# Shaping a minibinder against a bacterial helix-turn-helix protein

The target is a bacterial helix-turn-helix transcriptional protein, or possibly one domain of it. Its binding site combines helices, a short strand and nearby loops, with hydrophobic side chains set among many acidic ones.

Target sequence: MKAQIIEKNGHPEFAVIPYEDYQHFLELLEDEADARTVAEFHEAYIAGREFLVPDEIVRRELTGESPIKLWREHRGLTQQELANRARISKPYLSQIETGKRQGTVETLAAIARSLEIPLDVLTD

The starting minibinder has 72 residues, forming a short strand and three helices: SKMFPISLTKFGRLALELTKIVRKSDDQELKDGLIDVFDALNDWRETGDLKYYLLSYRLAKALMKEIKRRAQ

Here is the predicted structure of the unmutated complex.
């Protein structure tokens, strides 16, 4: 690789390289970062620290089903049981699941804790 | 159960973000792209071959780039 060095006060400050070489560097950095990211996930997975989403939940969510309903069913809970745990009424939970009402952040946090999932799963 | 990461790693956060965006879209091409991400990760689970981890992650990044391109 050939570079022109631009100095300021006698110290190298910038390097000018062909755009093709710059693109190659970016690709190498991305490949290294990708390898680290994959290794990080793999290590977390084998240690049991990664929180995983069942495939069925993702596929059904993409067809328009409520994430709350999907996770409730995955946990084996009725609407009444989840409502009790989250300290909300069953009719209110039903309205949230069907999209008739948007739960407050506080309500969604209570539901997420009750389902043992991160709040981020239920928020936009 | 358990196949797709959420929120604990860089990959998990990307997968969650993609799911949130794609579930709100009517665009079947984006939904198919997300399914491809999950299918590649499932291929790793079935084979034990880490190349499918890498494939899944790169598919997820490509899908996010496409989503951002469409938003411009």
């Amino acid at each position: 690789m050939k570079a022109q060095i631009i100095e300021k006060n006698g110290h190298p400050e910038f390097a000018v390289i062909p755009y093709e070489d710059y693109q190659h560097f970016l690709e190498l950095l991305e490949d290294e970062a990708d390898a680290r990211t994959v290794a990080e996930f793999h290590e977390a997975y084998i240690a049991g620290r990664e929180f995983l989403v069942p495939d069925e939940i993702v596929r059904r969510e993409l067809t328009g089903e409520s994430p709350i309903k999907l996770w409730r069913e995955h946990r084996g809970l009725t609407q009444q049981e989840l409502a009790n745990r989250a300290r909300i009424s069953k009719p209110y939970l039903s309205q949230i699941e069907t999209g008739k009402r948007q739960g407050t952040v506080e309500t969604l946090a209570a539901i997420a804790r009750s389902l043992e999932i991160p709040l981020d799963v239920l928020t936009d | 159960s358990k196949m797709f990461p959420i929120s604990l790693t860089k990959f998990g956060r990307l997968a969650l973000e993609l799911t949130k965006i794609v579930r709100k879209s009517d665009d079947q091409e984006l939904k198919d792209g997300l399914i491809d991400v999950f299918d590649a990760l499932n291929d790793w689970r079935e084979t034990g071959d880490l190349k499918y981890y890498l494939l899944s992650y790169r598919l997820a990044k490509a899908l996010m780039k496409e989503i951002k391109r469409r938003a411009q």

All structures here are computed models, so every effect on binding is a prediction rather than a measurement. Each design is compared with its parent sequence, the best one so far. Changes are always in the binder.

## Lys31 to Trp and Trp44 to Ala

In helix 2, Lys31 hydrogen-bonds to the backbone of target Leu62, while Trp44 rests against target His42 and Tyr45. With Trp at 31 and Ala at 44, the design is predicted to bind much more weakly. No reliable bound arrangement emerges. Losing the large ring at 44 is a plausible cause, but the added bulk at 31 could also be responsible.

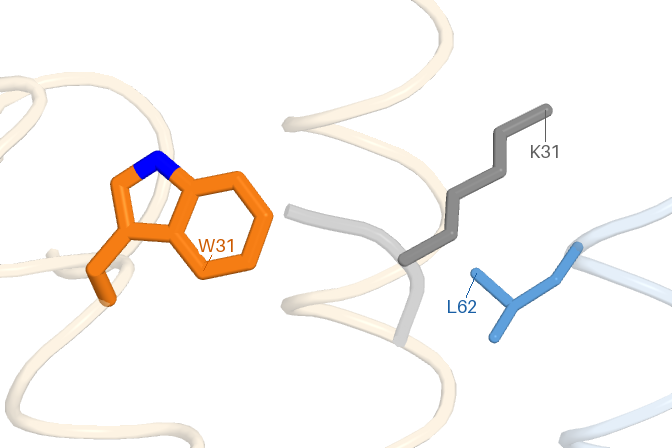
Lys31 to Trp is shown near target Leu62, with the old side chain gray, the new one orange and the target blue. Only one of the repeated predictions is pictured each time, with dashes for its possible hydrogen bonds; only those that persist from model to model count as bonds in the text.

## Tyr57 to Phe

Tyr57, in helix 3, lies against target Asp34, Thr37 and Val38. Changing it to Phe removes the hydroxyl and leaves the modelled interaction about the same. The ring still meets Asp34 and Thr37, suggesting that the hydroxyl adds little. The parent sequence stays.

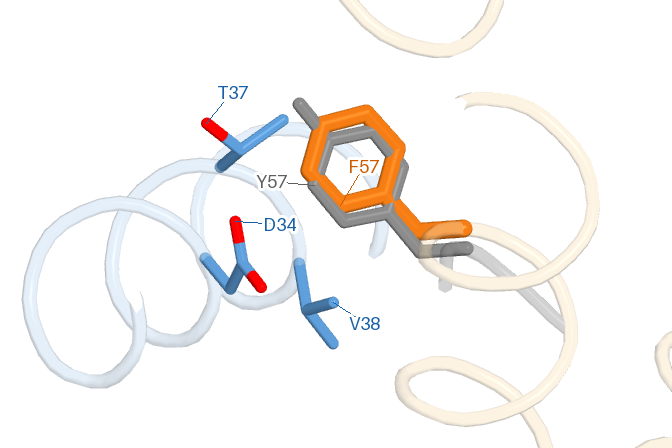
Tyr57 to Phe appears beside target Asp34, Thr37 and Val38.

## Ile6 to Ala and Ser7 to Gly

In the loop after the strand, Ile6 makes a backbone hydrogen bond with target Phe51 and touches target Val53 and Val121. Ser7 has no steady partner. With Ala and Gly in their places, the design is predicted to bind more tightly.

Ala6 keeps the backbone bond, and the backbones of binder Gly7 and Leu8 now bond to target Glu50. Smaller residues may let the loop settle closer, although neither change can be credited alone. Both are carried forward.

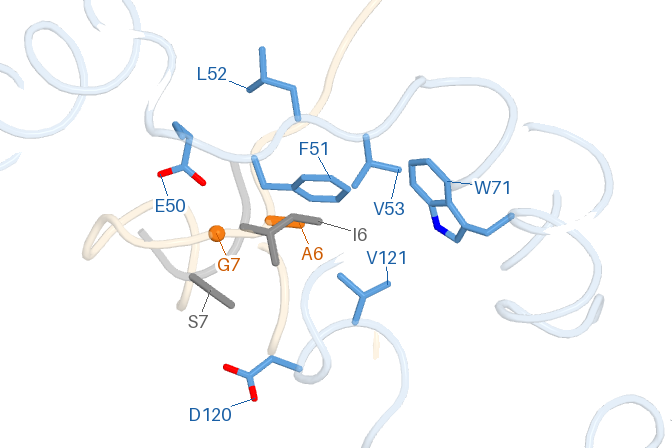
Ile6 to Ala and Ser7 to Gly are shown with target Glu50, Phe51, Val53 and Val121.

## Leu16 to Met

Leu16, in helix 1, contacts target Asp120 and Val121. When it becomes Met, the modelled interaction gets weaker. Met reaches the same residues, so the local contacts do not explain the result. Losses elsewhere, including the packing of binder Lys20 against target Thr123, may reflect a small shift in fit.

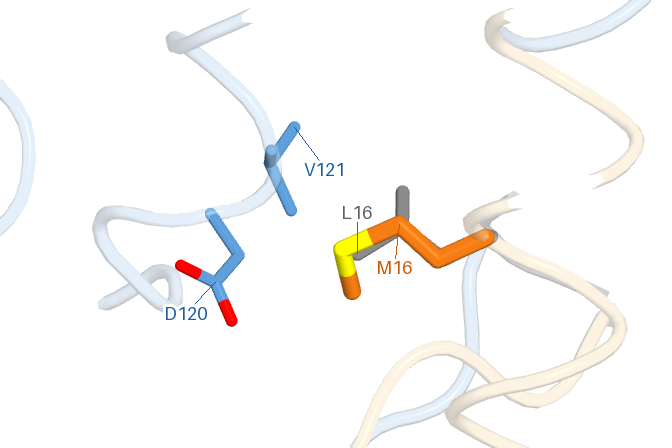
Leu16 to Met is drawn next to target Asp120 and Val121.

## Thr9 to Val, Lys20 to Thr and Tyr53 to Leu

Loop residue Thr9 touches target Glu40, Phe41 and Glu50, hydrogen-bonding to the last. Lys20 in helix 1 bonds to target Asp120 and Thr123, and Tyr53 in helix 3 covers target Val38 and Phe41. Substituting Val, Thr and Leu, respectively, leaves predicted binding essentially unchanged.

Val9 keeps the packing and a backbone bond, Thr20 loses steady contact, and Leu53 additionally reaches target His42. Gains and losses may cancel. The changes are not kept.

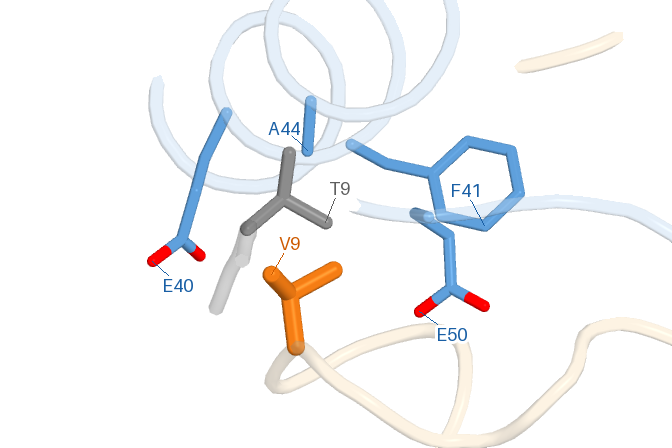
Thr9 to Val sits among target Glu40, Phe41, Ala44 and Glu50.

## Thr9 to Glu, Arg23 to Trp and Leu54 to Asp

Thr9 bonds to target Glu50, Arg23 in helix 1 forms salt bridges with target Glu61 and Asp124, and Leu54 in helix 3 touches target Asp34 and Val38. With Glu, Trp and Asp at these positions, the modelled interaction gets far weaker, and the binder cannot be placed with confidence. Charge repulsion is a likely reason, since the design adds two acids and removes a base opposite an acidic surface.

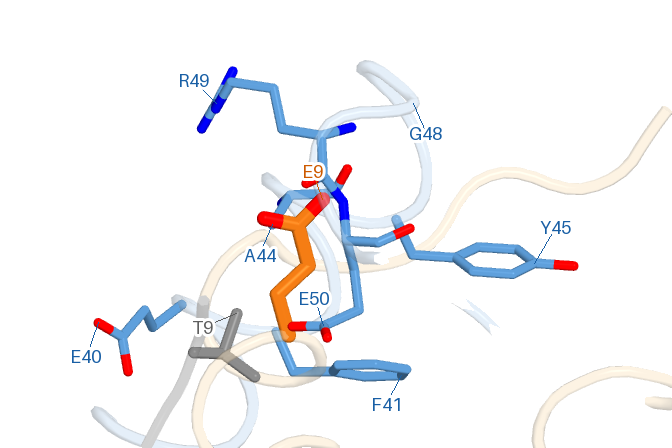
Thr9 to Glu is overlaid on the parent complex near target Glu40, Phe41 and Glu50.

## Lys24 to Val and Leu41 to Val

Lys24 in helix 1 pairs with target Asp124, and Leu41 in helix 2 touches target Phe41. A design with Val at both positions is predicted to bind more weakly. Neither valine makes steady contact, so the cost could come from the missing charge, the shorter reach or both.

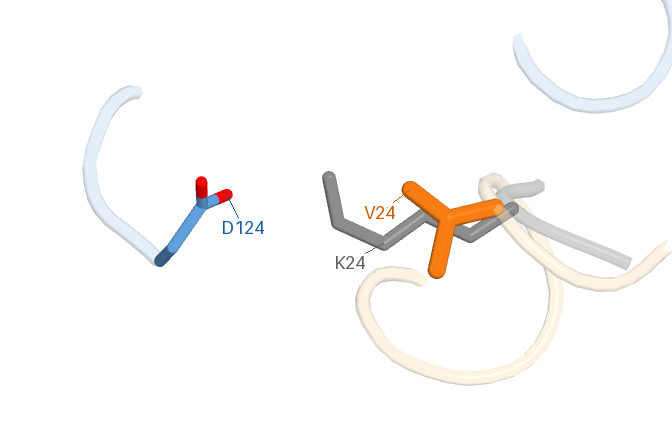
Lys24 to Val is shown with target Asp124.

## Phe4 to Leu and Trp44 to Leu

Strand residue Phe4 pairs its backbone with target Val53 and leans on target Val58, while Trp44 meets target Tyr45. Turning both into Leu makes the modelled interaction much weaker, with no dependable placement of the binder. Leu is still hydrophobic, which suggests that size or aromatic shape matters at one or both sites.

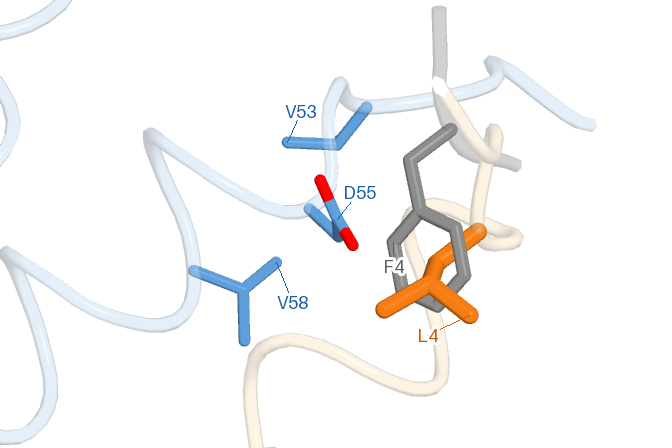
Phe4 to Leu appears with target Val53, Asp55 and Val58.

## Phe38 to Met

Phe38, in helix 2, touches target Val58. With Met here, the design is predicted to bind much more tightly. Met38 contacts target Asp55 and Arg59 as well as Val58. Elsewhere, binder Asn42 gains a hydrogen bond to target Asp55, and binder Lys20 a salt bridge to target Asp120. A flexible chain probably follows this target helix better than a rigid ring does. This design becomes the parent sequence.

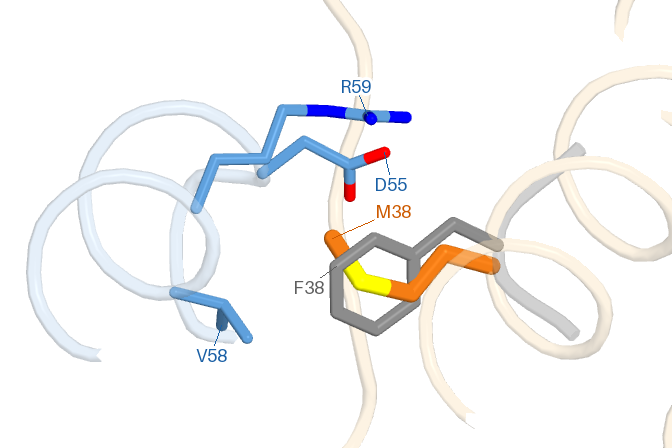
Phe38 to Met is drawn against target Asp55, Val58 and Arg59.

## Trp44 to Gln and Arg58 to Asn

Trp44 lies against target His42 and Tyr45, and Arg58 in helix 3 forms salt bridges with target Asp31 and Asp34. Replacing them with Gln and Asn greatly weakens the modelled interaction and leaves the bound arrangement uncertain. These neutral amides supply neither a broad ring nor a positive charge, and either loss might account for the result.

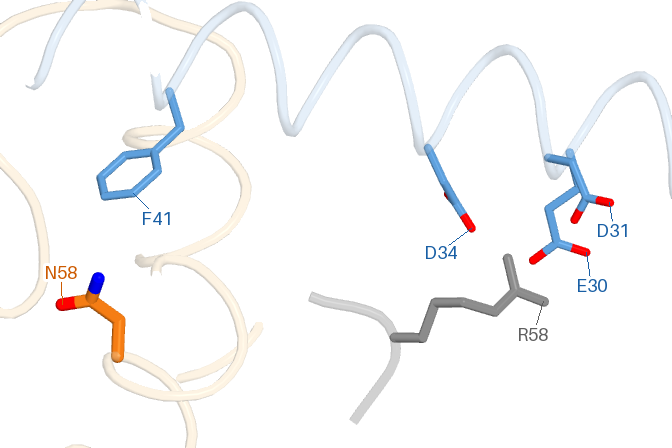
Arg58 to Asn is overlaid on the parent complex near target Glu30, Asp31 and Asp34.

## Thr9 to Ser and Lys10 to Leu

Thr9 nestles among target Glu40, Phe41 and Glu50, while Lys10 begins helix 1 against target Thr37. The design with Ser9 and Leu10 is predicted to bind far more weakly. Ser retains the hydrogen bonds to Glu50 but loses the packing, and Leu only grazes Thr37. The methyl group of Thr may matter, as may the charge of Lys near an acidic surface.

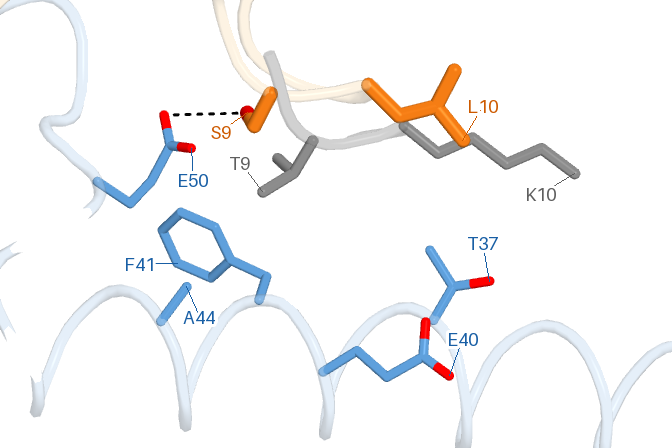
Thr9 to Ser and Lys10 to Leu are shown with target Thr37, Glu40, Phe41 and Glu50.

## Lys2 to Met

Just before the strand, Lys2 touches target Asp55 and shares a backbone hydrogen bond with it. Changing it to Met makes little difference to predicted binding. Both contacts persist, presumably because neither needs a charged tip. The parent sequence keeps Lys.

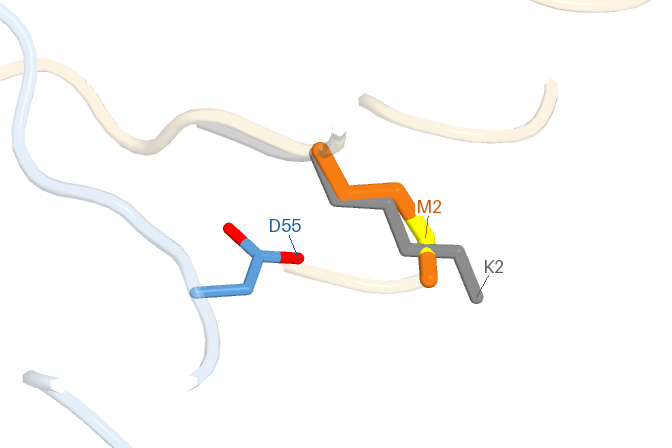
Lys2 to Met appears beside target Asp55.

## Met3 to Phe and Phe11 to Ile

Strand residue Met3 runs along target Leu52, Val53 and Pro54, and Phe11 in helix 1 meets target Phe41. With Phe at 3 and Ile at 11, the modelled interaction is about as strong as before. Phe3 now touches target Tyr45 and Leu52, while Ile11 contacts target Thr37, Val38 and Phe41. One set of hydrophobic contacts seems to substitute for another. Neither change is carried forward.

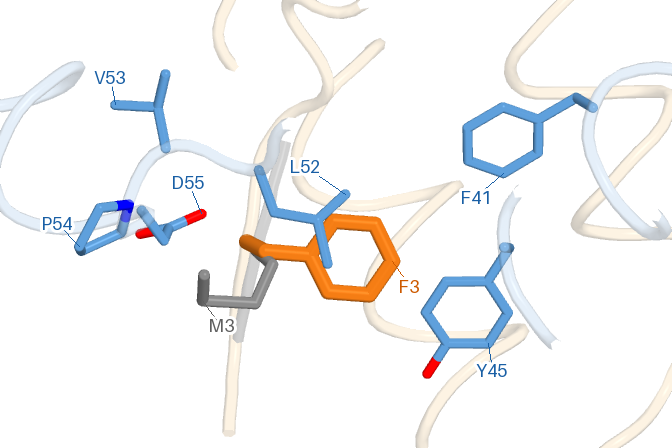
Met3 to Phe is drawn with target Tyr45, Leu52, Val53 and Pro54.

## Phe11 to His

Here Phe11, which rests on target Phe41, changes alone to His. The modelled interaction gets much weaker. His11 only brushes target Thr37, and both it and binder Pro5 lose contact with target Phe41. Since Ile is tolerated in the preceding design, position 11 appears to need hydrophobic character more than a ring.

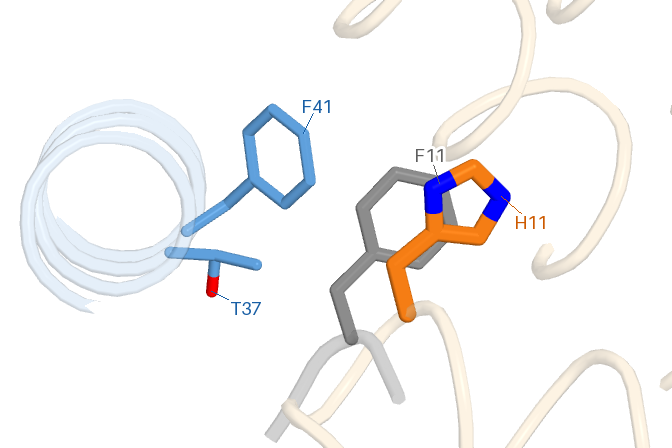
Phe11 to His is shown near target Thr37 and Phe41.

## Lys10 to Pro and Leu16 to Ile

In helix 1, Lys10 touches target Thr37 and Leu16 touches target Asp120. With Pro and Ile, respectively, the design is predicted to bind much more weakly. Both contacts survive, but binder Lys2 loses target Asp55 and binder Met3 loses target Leu52. Pro restricts the backbone and Ile branches close to it, so either might disturb the helix and displace the strand.

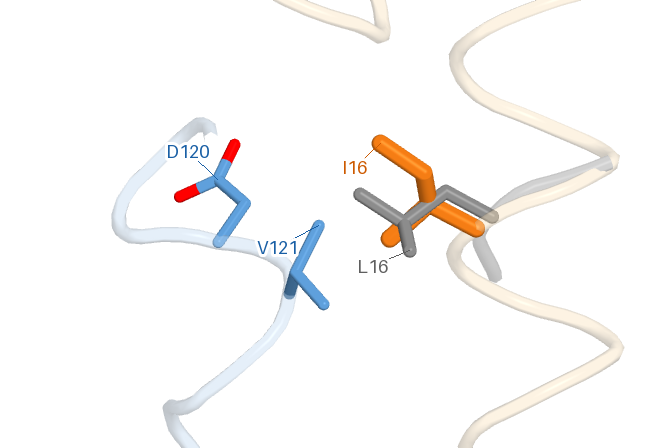
Leu16 to Ile appears next to target Asp120 and Val121.

## Ala6 to Glu

Ala6 holds the backbone hydrogen bond to target Phe51. When it becomes Glu, the modelled interaction gets far weaker. The binder shifts, Glu6 has no steady partner, and binder Lys2 and Met3 lose contacts too. Both Ile and Ala support the backbone bond, so the likely problem is a negative charge at a hydrophobic spot with acids nearby.

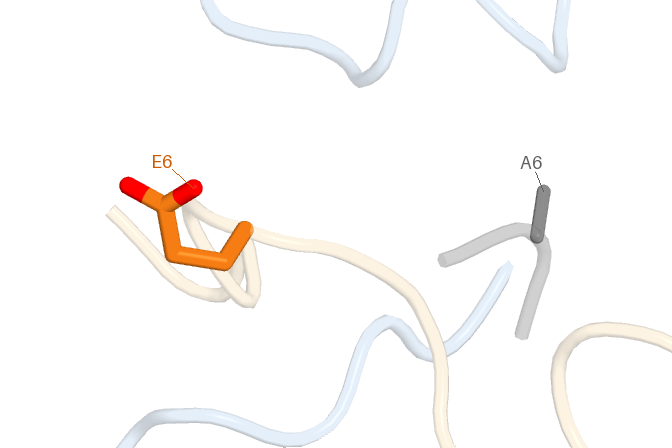
Ala6 to Glu is shown with the parent binder overlaid on the variant.

## Phe4 to Val and Lys31 to Met

Phe4 contacts target Val53 and Val58, while Lys31 touches target Leu62 and bonds to its backbone. With Val4 and Met31, the design is predicted to bind far more weakly. Val preserves the strand pairing and touches target Asp55 and Val58, but Met makes no lasting contact. The lost Lys hydrogen bond, the smaller side chain at 4, or both could be responsible.

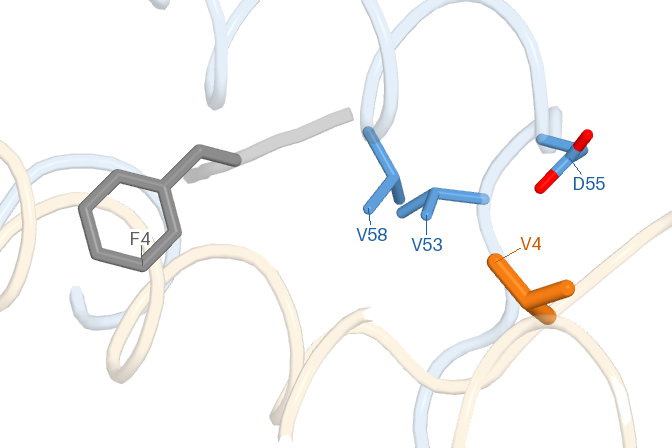
Phe4 to Val is shown in an overlay near target Val53, Asp55 and Val58.

## Val22 to Leu, Leu41 to Phe and Tyr53 to Leu

Val22 in helix 1 touches target Leu62, and Leu41 meets target Phe41. Tyr53 covers target Val38, Phe41 and His42, hydrogen-bonding to the histidine. With Leu, Phe and Leu in their places, the modelled interaction gets stronger.

Leu22 scarcely reaches target Leu62, binder Phe41 lies against target Phe41, and Leu53 keeps target Val38 and Phe41 but gives up His42. Binder Arg23 gains contacts with target Pro67 and Val121. The hydrophobic face may fit better overall, though no single change can take the credit. All three are kept.

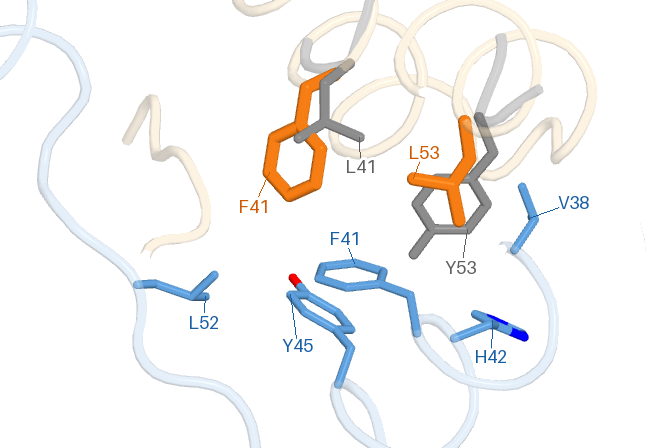
Tyr53 to Leu and Leu41 to Phe are drawn with target Val38, Phe41, His42 and Tyr45.

## The resulting sequence

The last design is the best overall and is predicted to bind much more tightly than the start. It carries Ile6 to Ala, Ser7 to Gly, Val22 to Leu, Phe38 to Met, Leu41 to Phe and Tyr53 to Leu.

Final sequence: SKMFPAGLTKFGRLALELTKILRKSDDQELKDGLIDVMDAFNDWRETGDLKYLLLSYRLAKALMKEIKRRAQ

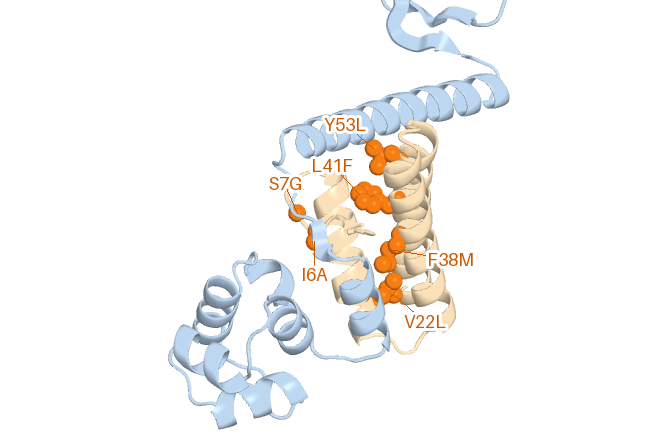
The final complex shows the target in pale blue and the binder in pale orange, with side chains that differ from the start as orange spheres.

## What this target wants from a binder

Along target Glu50 to Asp55, the predictions favor backbone hydrogen bonds from the binder's strand and adjoining loops. Small residues at binder positions 6 and 7 suit this stretch, and Thr9 supplies both packing and hydrogen bonding.

Around target Val38, Phe41, His42 and Tyr45, they favor a hydrophobic face made from binder positions 11, 41, 44, 53 and 57. Beside target Val58, flexible Met at binder position 38 gives the clearest predicted gain from a single change. Binder Phe4, Lys31 and Trp44 look worth keeping, although each is only ever replaced alongside another residue.

At the acidic edges, the favored design places binder Lys20, Arg23 and Lys24 opposite target Glu61, Asp120 and Asp124, and binder Arg58 and Lys61 opposite target Glu30, Asp31 and Asp34. Not every charge seems essential, since one design loses Lys20 without a net predicted cost.

The predictions disfavor Glu at binder position 6, His at 11 and Met at 16. With less certainty, because the changes come in groups, they also argue against Pro at 10, shrinking the aromatic residues at 4 and 44, and adding acids opposite the target's own.